# Stepwise changes to an antibody Fv modelled against an ankyrin repeat protein

The target was an ankyrin repeat domain-containing protein from the Terrabacteria group.

Target sequence: MVTAAFWQACHGGQQRTAEYLLDKGADVDWIGYGSQTALDIARRSNADELVEWLRDRGARSSDEVQGN

Starting Fv, numbered sequentially along each chain: VH: EVQLVESGGDLVKPGGSLKLSCAASRFTFSKYEMSWVRQTPDKRLEWVATILYDGSETYYPDSVKGRFTISRDNAKNTLYLQMSSLRSEDTAMYYCARTWSTYLDYWGQGTSVTVSS VL: DVVMTQTPLSLPVSLGDQASISCRSSQSLTDSDGYSDLHWYLQKPGQSPKVLMYKASNRASGVSDRFSGSGSGTDFTLKISRVEAEDLGVYFCSQNWGPPMTFGAGTKLELK

In silico complex, binder last:
């Protein structure tokens, strides 16, 4: 699934793959395993460039999406 | 504050089936991952199933895979656990729980399942 | 699967004692940012488990500052500076790095 693969790419810090999958229609704010969005997962991977790229695309943390 | 209320626990014979429910209230249920965790008579905790907020993915340990099915109805704010091919080792208190940032931030009161001849 | 090993399994105390509970994992639970996927739950007698600590060192809402968590990698510790009657029960550590989520066997904090 494009969205789940996008989330996994962000988990691995794989920015080129994440860019491709977002272009294919991945949901940037999908909440994956552990109640974590792609942005949350990218922060855990210490991938500063990926985090900035996600923010530029309007990515939100799970707090922002869930209203906490 | 978050409220989770499990129901459907019963005494069943080995090989039987049972469906547990968890009624959720006082939070936006459809935005949260949910899990079932059981506590066996020796008081150990064992994770049983997880379902993502949108129901798109489910996860199970090998001990229950193929026998248990977690599901959710986001319109009714209800989590389910369909259990089949029950064994004596499935005897436990079953809790539903909400996931936040990889931990289980709220737990229900539990519903008791006993599998006995 | 990540195995979680708690010691001791039983911890008899007097009220006012300092208490320390250990949790060891079979693989590292700490990411490159230094955050640890290690959580503590307390189950008081007759109650369901309730989150006590999350991400190793963060107290859940309403938890007394008598509780502190520490550790990284594979070794984690929960400390209670002064045990009160309300602290008695079973303490579980857990990890949820990815499925399967696993728990330690529990440490029963009980009066001598």
């Amino acid at each position: 699934m494009v969205t789940a693969a996008f989330w996994q790419a962000c988990h691995g810090g794989q920015q080129r793959t994440a860019e491709y999958l977002l272009d294919k229609g991945a949901d940037v704010d999908w909440i994956g395993y552990g109640s974590q969005t792609a942005l949350d997962i990218a922060r855990r991977s210490n991938a500063d460039e990926l985090v900035e790229w996600l923010r530029d695309r309007g990515a939100r943390s799970s707090d922002e999406v869930q209203g906490n | 504050e978050v409220q989770l209320v499990e129901s459907g626990g019963d005494l069943v014979k080995p090989g039987g089936s049972l469906k547990l429910s968890c009624a959720a209230s006082r939070f936006t249920f459809s935005k949260y991952e949910m899990s079932w965790v059981r506590q066996t008579p020796d008081k150990r905790l064992e994770w049983v199933a997880t379902i993502l907020y949108d129901g798109s993915e489910t996860y199970y340990p090998d001990s229950v895979k193929g026998r248990f099915t977690i599901s959710r109805d986001n319109a009714k704010n209800t989590l389910y656990l369909q259990m089949s091919s029950l064994r004596s080792e499935d005897t436990a208190m079953y809790y539903c729980a909400r996931t936040w940032s990889t931990y289980l931030d709220y737990w229900g009161q539990g519903t008791s399942v006993t599998v006995s001849s | 699967d990540v195995v979680m090993t708690q010691t001791p399994l039983s911890l008899p105390v007097s009220l006012g004692d300092q208490a320390s509970i250990s949790c060891r994992s079979s693989q590292s639970l700490t990411d490159s940012d230094g955050y640890s996927d290690l959580h503590w739950y307390l189950q008081k007698p007759g109650q369901s488990p309730k989150v006590l600590m999350y991400k190793a060192s963060n107290r859940a809402s309403g938890v007394s500052d008598r509780f502190s968590g520490s550790g990284s990698g594979t070794d984690f510790t929960l400390k209670i500076s002064r045990v009160e009657a309300e602290d008695l029960g079973v303490y579980f550590c857990s990890q949820n790095w990815g499925p399967p989520m696993t728990f330690g066997a529990g440490t029963k904090l009980e009066l001598k």

All structures and binding effects described here were predicted by computation, not measured.

## Mutant 1

Per the model, changing heavy-chain glutamate 33 to glutamine probably impaired recognition of the target. Glu33, in CDR-H1, had rested against target Gly34 and hydrogen-bonded to its backbone, whereas the mutant could not be placed reliably. Because glutamine is similar in size, the charged carboxylate may have been what mattered. The starting design remained the parent, the best design so far.

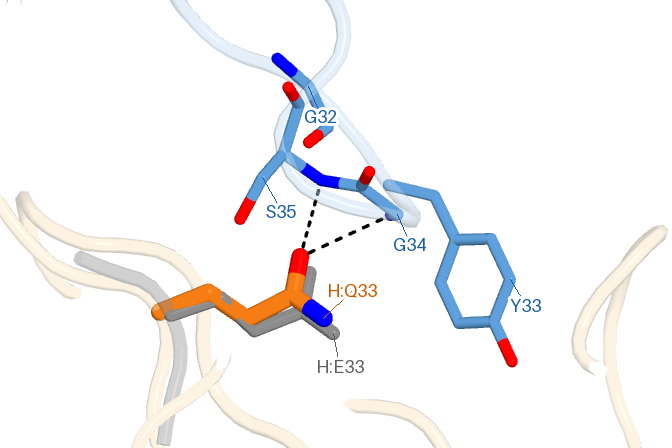
Heavy-chain glutamate 33 (gray) to glutamine (orange), with target Gly32 through Ser35 (blue). Each close-up shows one of several predicted models, with close polar atoms joined by dashes; some don't hold up in repeat predictions, and the text doesn't count them.

## Mutant 2

Light-chain glycine 98 to leucine amounted to a predicted downgrade in binding. Gly98, in CDR-L3, had only grazed target Tyr33, and the mutant gave no dependable complex, leaving the cause unclear. The change was dropped.

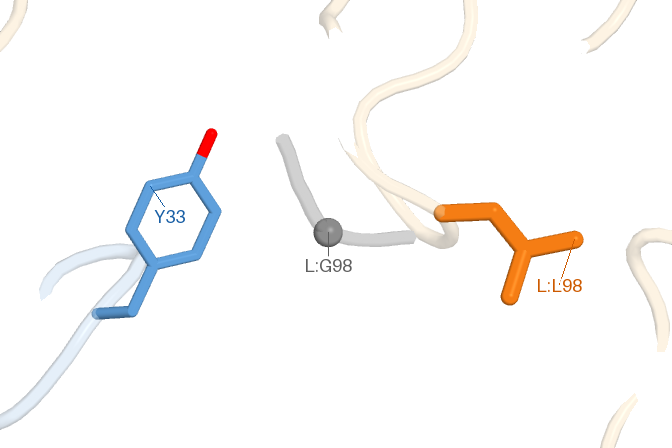
Light-chain glycine 98 to leucine, overlaid on the parent's pose beside target Tyr33.

## Mutant 3

With light-chain glycine 98 changed to glutamate, predicted binding was about the same as the parent's. Glu98 made no lasting contact. Heavy-chain Thr102 gained packing against target Gln36, while target Arg44 lost its salt bridge to light-chain Asp31 and its packing with light-chain Asp33. Tolerance of glutamate suggested that bulk alone did not explain the leucine result. The parent was kept.

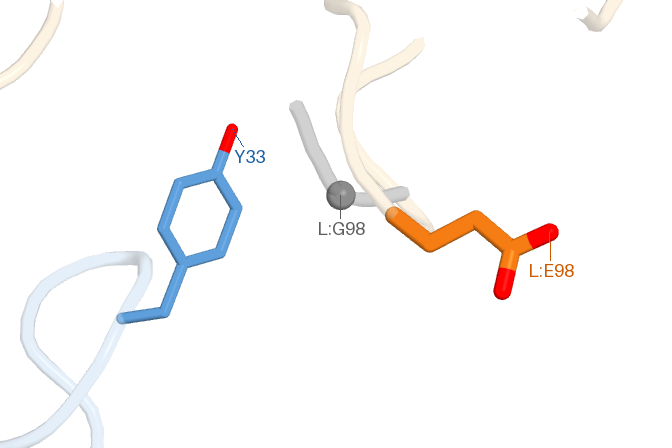
Light-chain glycine 98 to glutamate, near target Tyr33.

## Mutant 4

For heavy-chain threonine 99 to asparagine, the prediction was weakened binding. Thr99, in CDR-H3, had lain against target Gly34 and used its backbone to hydrogen-bond to target Ser35. The mutant had no well-defined placement and was discarded. Asparagine lacks threonine's beta branch, which may have supported the local fit.

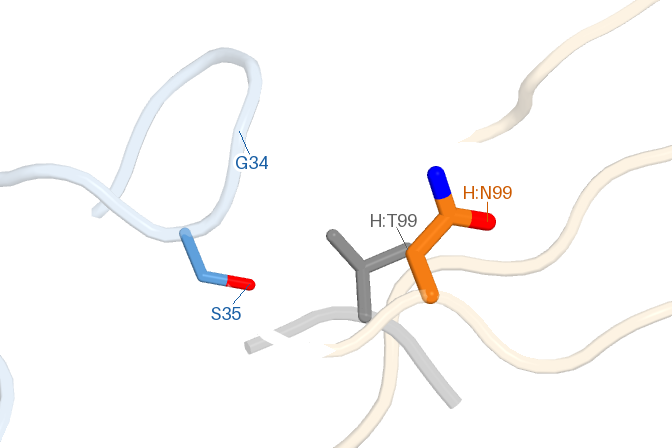
Heavy-chain threonine 99 to asparagine, with target Gly34 and Ser35.

## Mutant 5

According to the model, light-chain lysine 55 to valine probably impaired recognition. Lys55, in CDR-L2, had sat near the similarly charged target Arg44, yet removing this apparent repulsion left no reliable complex. The contacts did not explain the result, and lysine was retained.

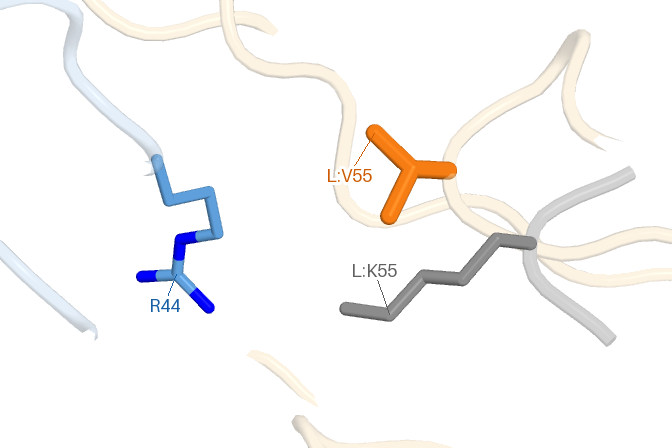
Light-chain lysine 55 to valine, near target Arg44.

## Mutant 6

Combining heavy-chain glutamate 33 to glutamine with light-chain glycine 98 to leucine was a computed downgrade in binding. As with each change alone, no trustworthy arrangement emerged to replace the parent's contacts at target Tyr33 and Gly34. Neither change rescued the other, and the parent stood.

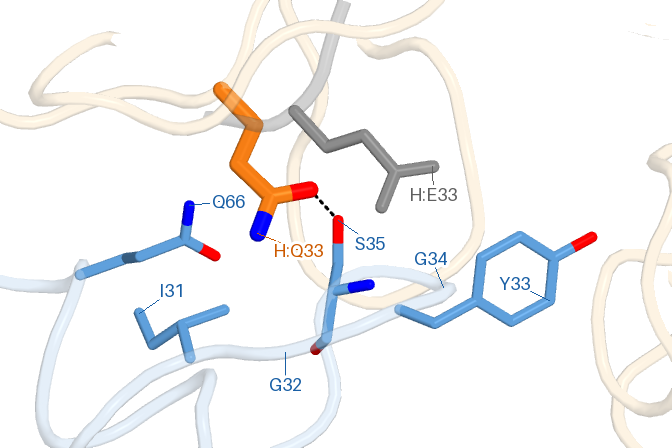
Heavy-chain glutamate 33 to glutamine, with target Ile31 through Ser35 and Gln66.

## Mutant 7

With light-chain serine 32 to proline and light-chain tryptophan 97 to glutamine in place, predicted binding was far stronger than the parent's. In CDR-L1, Ser32 had hydrogen-bonded to the backbone of target Arg44 and Ser45, whereas Pro32 nestled against Ser45 and bonded through its own backbone to target Asn46. In CDR-L3, Trp97 had only brushed Arg44, and Gln97 made no persistent contact.

Light-chain Asp33 lost its packing against Asn46 but gained a backbone-to-backbone hydrogen bond with Arg44, which also formed a new salt bridge with light-chain Asp37. Proline may have stiffened the loop in a favorable shape, although neither change was tested alone. This mutant became the parent.

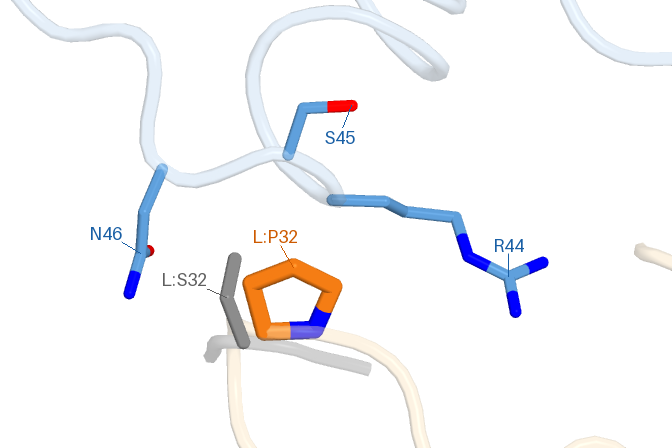
Light-chain serine 32 to proline, with target Arg44, Ser45 and Asn46.

## Mutant 8

For heavy-chain tyrosine 53 to arginine together with heavy-chain threonine 99 to aspartate, the prediction was greatly weakened binding. Tyr53, in CDR-H2, had packed against target Trp30 and Ile31, but Arg53 merely skimmed target Ser35. Asp99 left target Gly34 and Ser35 to pack and hydrogen-bond with target Tyr33. The antibody shifted, and heavy-chain Lys31 lost its contacts with target Val65 and Gln66. The two effects could not be separated, and both changes were dropped.

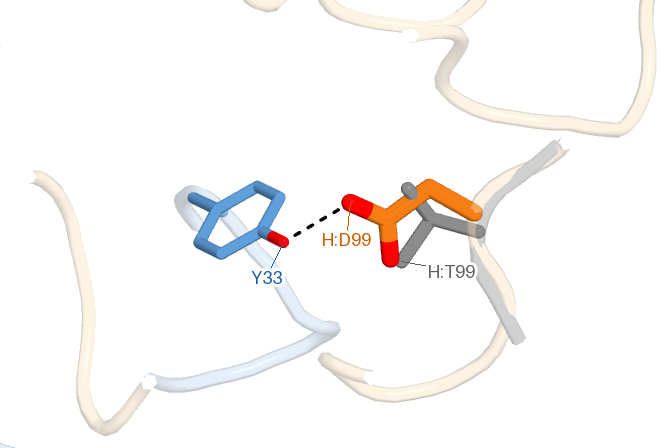
Heavy-chain threonine 99 to aspartate near target Tyr33, with the parent overlaid on the mutant's pose.

## Mutant 9

Per the model, heavy-chain tryptophan 100 to leucine probably enhanced recognition. Trp100, in CDR-H3, had leaned on target Ser62, Asp63, Gln66 and Asn68, whereas Leu100 made only glancing contacts. Heavy-chain Glu33, however, gained a hydrogen bond to the backbone of target Ser35, so the smaller side chain may have let that target loop seat better. The change was carried forward.

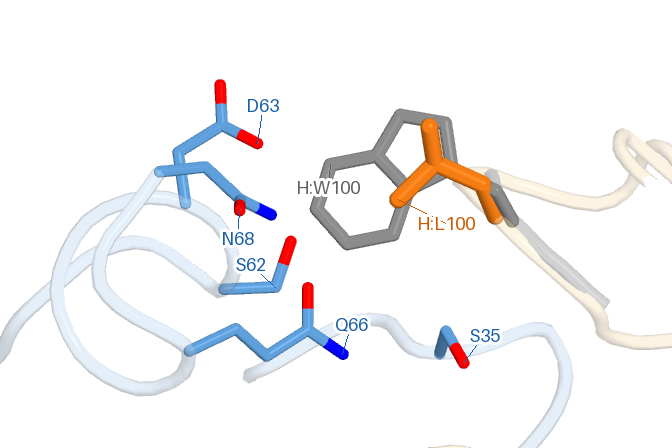
Heavy-chain tryptophan 100 to leucine, with target Ser35, Ser62, Asp63, Gln66 and Asn68.

## Mutant 10

Heavy-chain tyrosine 53 to glutamate, paired with light-chain aspartate 33 to threonine, was a large predicted downgrade in binding. Tyr53 had covered target Trp30 and Ile31, and Asp33 had engaged target Arg44. No credible complex was obtained. Placing charge beside a hydrophobic patch, or removing it beside an arginine, could each have contributed. Neither change was kept.

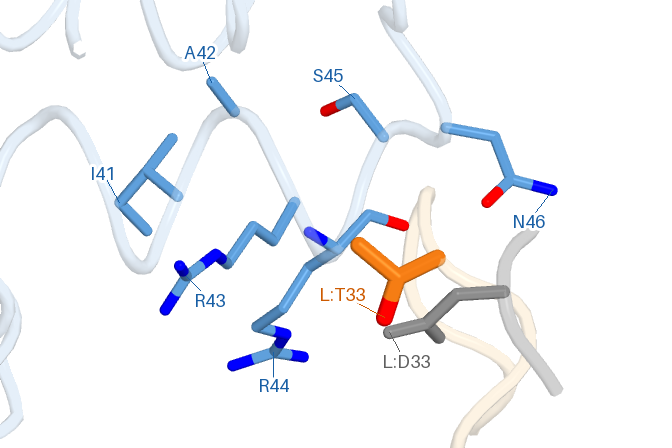
Light-chain aspartate 33 to threonine, overlaid on the parent's pose beside target Ile41 through Asn46.

## Mutant 11

With light-chain aspartate 33 changed to tyrosine, modelled binding was far weaker than the parent's. Packing and a backbone hydrogen bond with target Arg44 gave way to faint contacts along target Arg44 through Ala47, and light-chain Pro32 lost its hydrogen bond to Asn46. A large neutral ring seemed poorly suited to this site beside an arginine, and aspartate was retained.

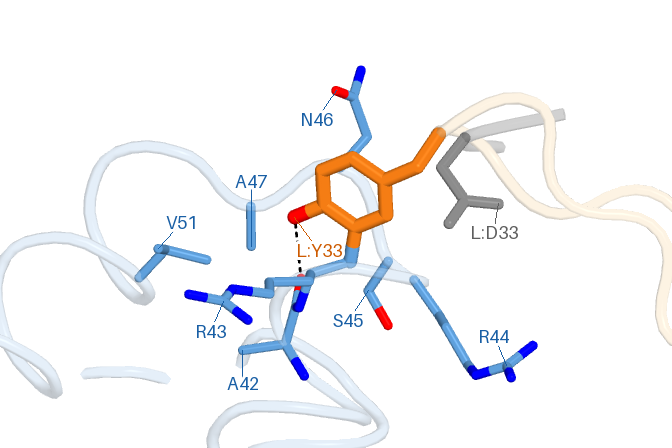
Light-chain aspartate 33 to tyrosine, with target Ala42 through Ala47.

## Mutant 12

For heavy-chain threonine 99 to isoleucine, the prediction was essentially unchanged binding. Ile99 preserved the packing against target Gly34 and the backbone hydrogen bond to target Ser35, while heavy-chain Glu33 added contact with target Tyr33. Threonine and isoleucine are both beta-branched, suggesting that shape mattered more than the hydroxyl. The parent was kept.

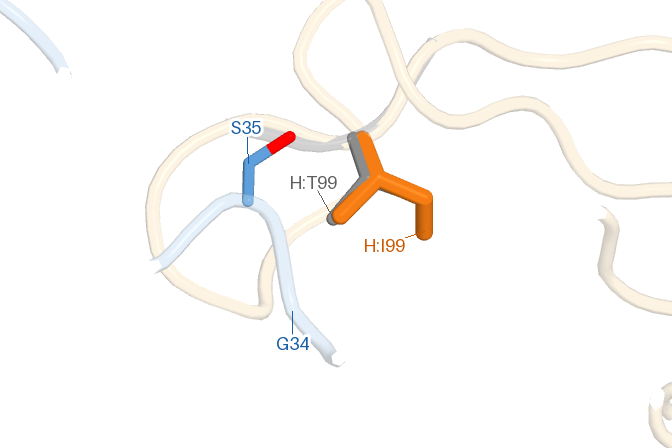
Heavy-chain threonine 99 to isoleucine, with target Gly34 and Ser35.

## Mutant 13

In the model, heavy-chain tyrosine 53 to tryptophan plus heavy-chain serine 101 to asparagine probably impaired recognition severely. Trp53 still met target Trp30 and Ile31 and added a hydrogen bond to the Ile31 backbone. Asn101, in CDR-H3, kept the backbone hydrogen bond with target Gly34 and added a bond to target Ser62. Heavy-chain Glu57 lost contact with Trp30, but this hardly explained so large a decline. Both changes were discarded.

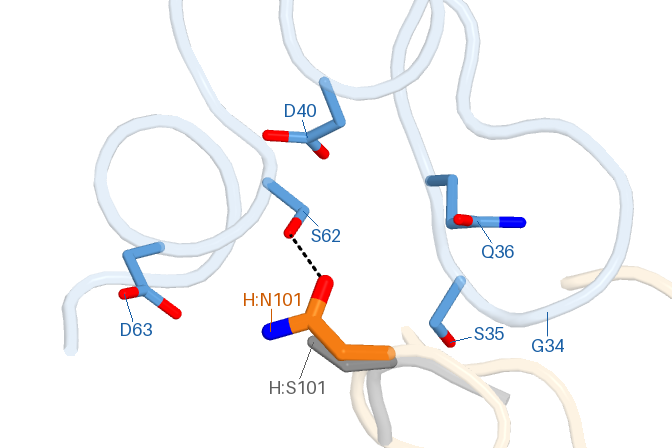
Heavy-chain serine 101 to asparagine, with target Gly34, Ser35, Gln36 and Ser62.

## Mutant 14

Heavy-chain leucine 100 to arginine was a predicted upgrade in binding. Where leucine had scarcely reached the target, Arg100 formed a salt bridge with target Asp63 and lay against target Asn68. Heavy-chain Thr99 also gained packing with target Ser35. A long, positive side chain apparently suited this polar, acidic patch, and the mutant became the parent.

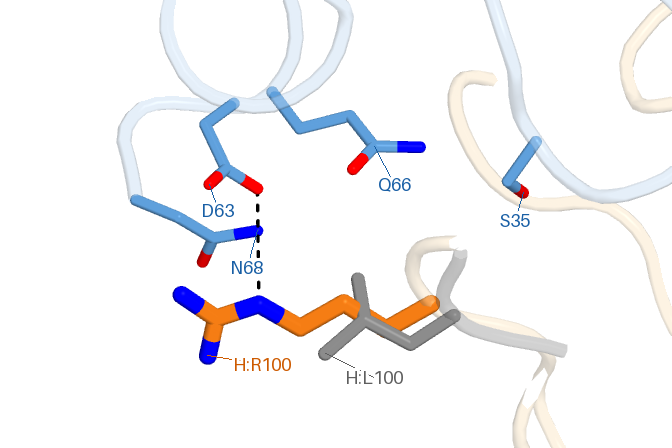
Heavy-chain leucine 100 to arginine, with target Ser35, Asp63, Gln66 and Asn68.

## Mutant 15

With light-chain proline 32 changed to asparagine, computed binding roughly matched the parent's. Asn32 still packed against target Ser45 but exchanged proline's contacts with target Asn46 for hydrogen bonds to the backbone of target Arg44 and Ser45. The trade appeared even, and proline was retained.

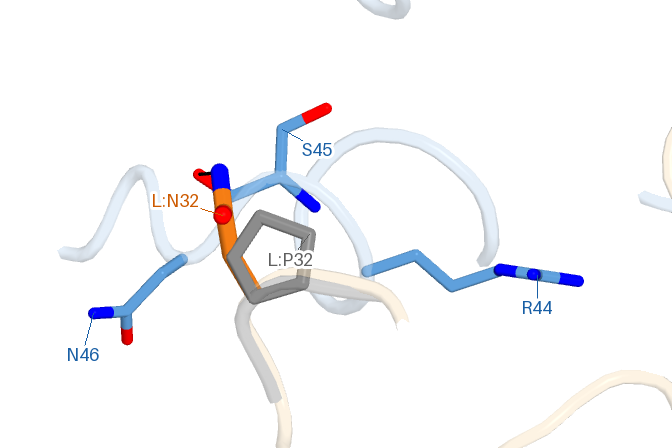
Light-chain proline 32 to asparagine, with target Arg44, Ser45 and Asn46.

## Mutant 16

For heavy-chain threonine 99 to arginine, the prediction was sharply weakened binding. Thr99 had fitted against target Gly34 and Ser35, whereas the mutant could not be positioned with confidence. The site probably lacked room for a long, charged side chain, and the change was dropped.

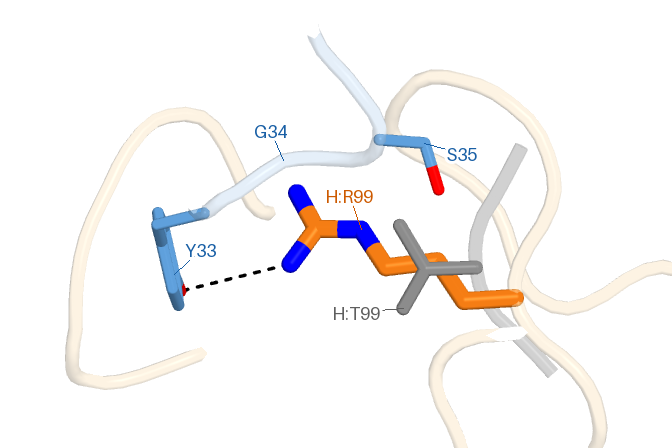
Heavy-chain threonine 99 to arginine, with target Tyr33, Gly34 and Ser35.

## Mutant 17

Per the model, heavy-chain threonine 99 to tyrosine probably caused a large loss of recognition. Threonine's packing and backbone hydrogen bond dwindled to a marginal contact with target Ser35, and heavy-chain Ser101 lost its backbone bond with target Gly34. Despite new packing by heavy-chain Glu33 and Thr102, the ring seemed to disturb the pairing of the loops. The parent was kept.

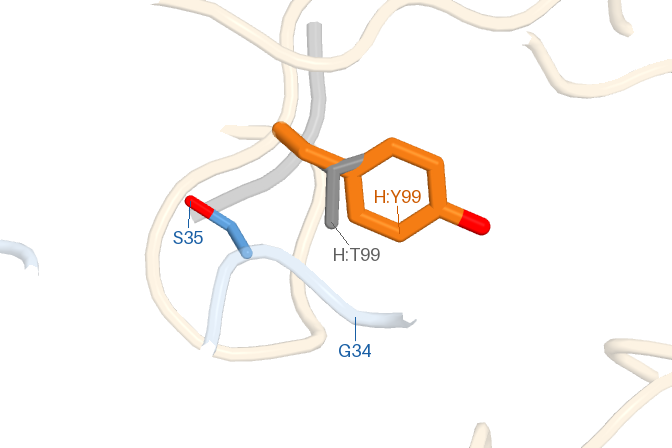
Heavy-chain threonine 99 to tyrosine, with target Gly34 and Ser35.

## Final design

Mutant 14 was the best overall, with predicted binding far stronger than the starting design's. It carried light-chain Pro32 and Gln97 and heavy-chain Arg100, and its interface was modelled with confidence.

Final sequence: VH: EVQLVESGGDLVKPGGSLKLSCAASRFTFSKYEMSWVRQTPDKRLEWVATILYDGSETYYPDSVKGRFTISRDNAKNTLYLQMSSLRSEDTAMYYCARTRSTYLDYWGQGTSVTVSS VL: DVVMTQTPLSLPVSLGDQASISCRSSQSLTDPDGYSDLHWYLQKPGQSPKVLMYKASNRASGVSDRFSGSGSGTDFTLKISRVEAEDLGVYFCSQNQGPPMTFGAGTKLELK

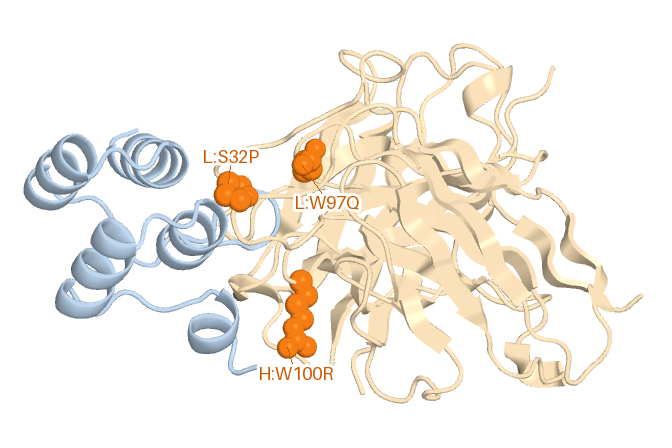
The final complex, with the target pale blue, the antibody pale orange and side chains differing from the start as orange spheres.

## What the predictions favored

At target Gly34 and Ser35, the predictions favored a carboxylate at heavy-chain 33, a beta-branched threonine or isoleucine at heavy-chain 99, and backbone hydrogen bonds from heavy-chain Ser101 and Thr102. At heavy-chain 100, arginine reaching target Asp63 outperformed leucine, which outperformed tryptophan. Heavy-chain Leu52, Tyr53, Asp54 and Glu57 met target Trp30, while heavy-chain Tyr59 and light-chain Asn96 and Pro99 held target Tyr33. Heavy-chain Lys31 and Tyr32 engaged target Val65, Gln66 and Asn68.

Around target Arg44, the preferred design had aspartates at light-chain 31, 33 and 37, with proline or asparagine serving similarly at light-chain 32.

The single changes to avoid, on these predictions, were glutamine at heavy-chain 33; asparagine, arginine or tyrosine at heavy-chain 99; and light-chain tyrosine at 33, valine at 55 or leucine at 98. Replacements of heavy-chain Tyr53 also fared badly, but were only tested alongside other changes.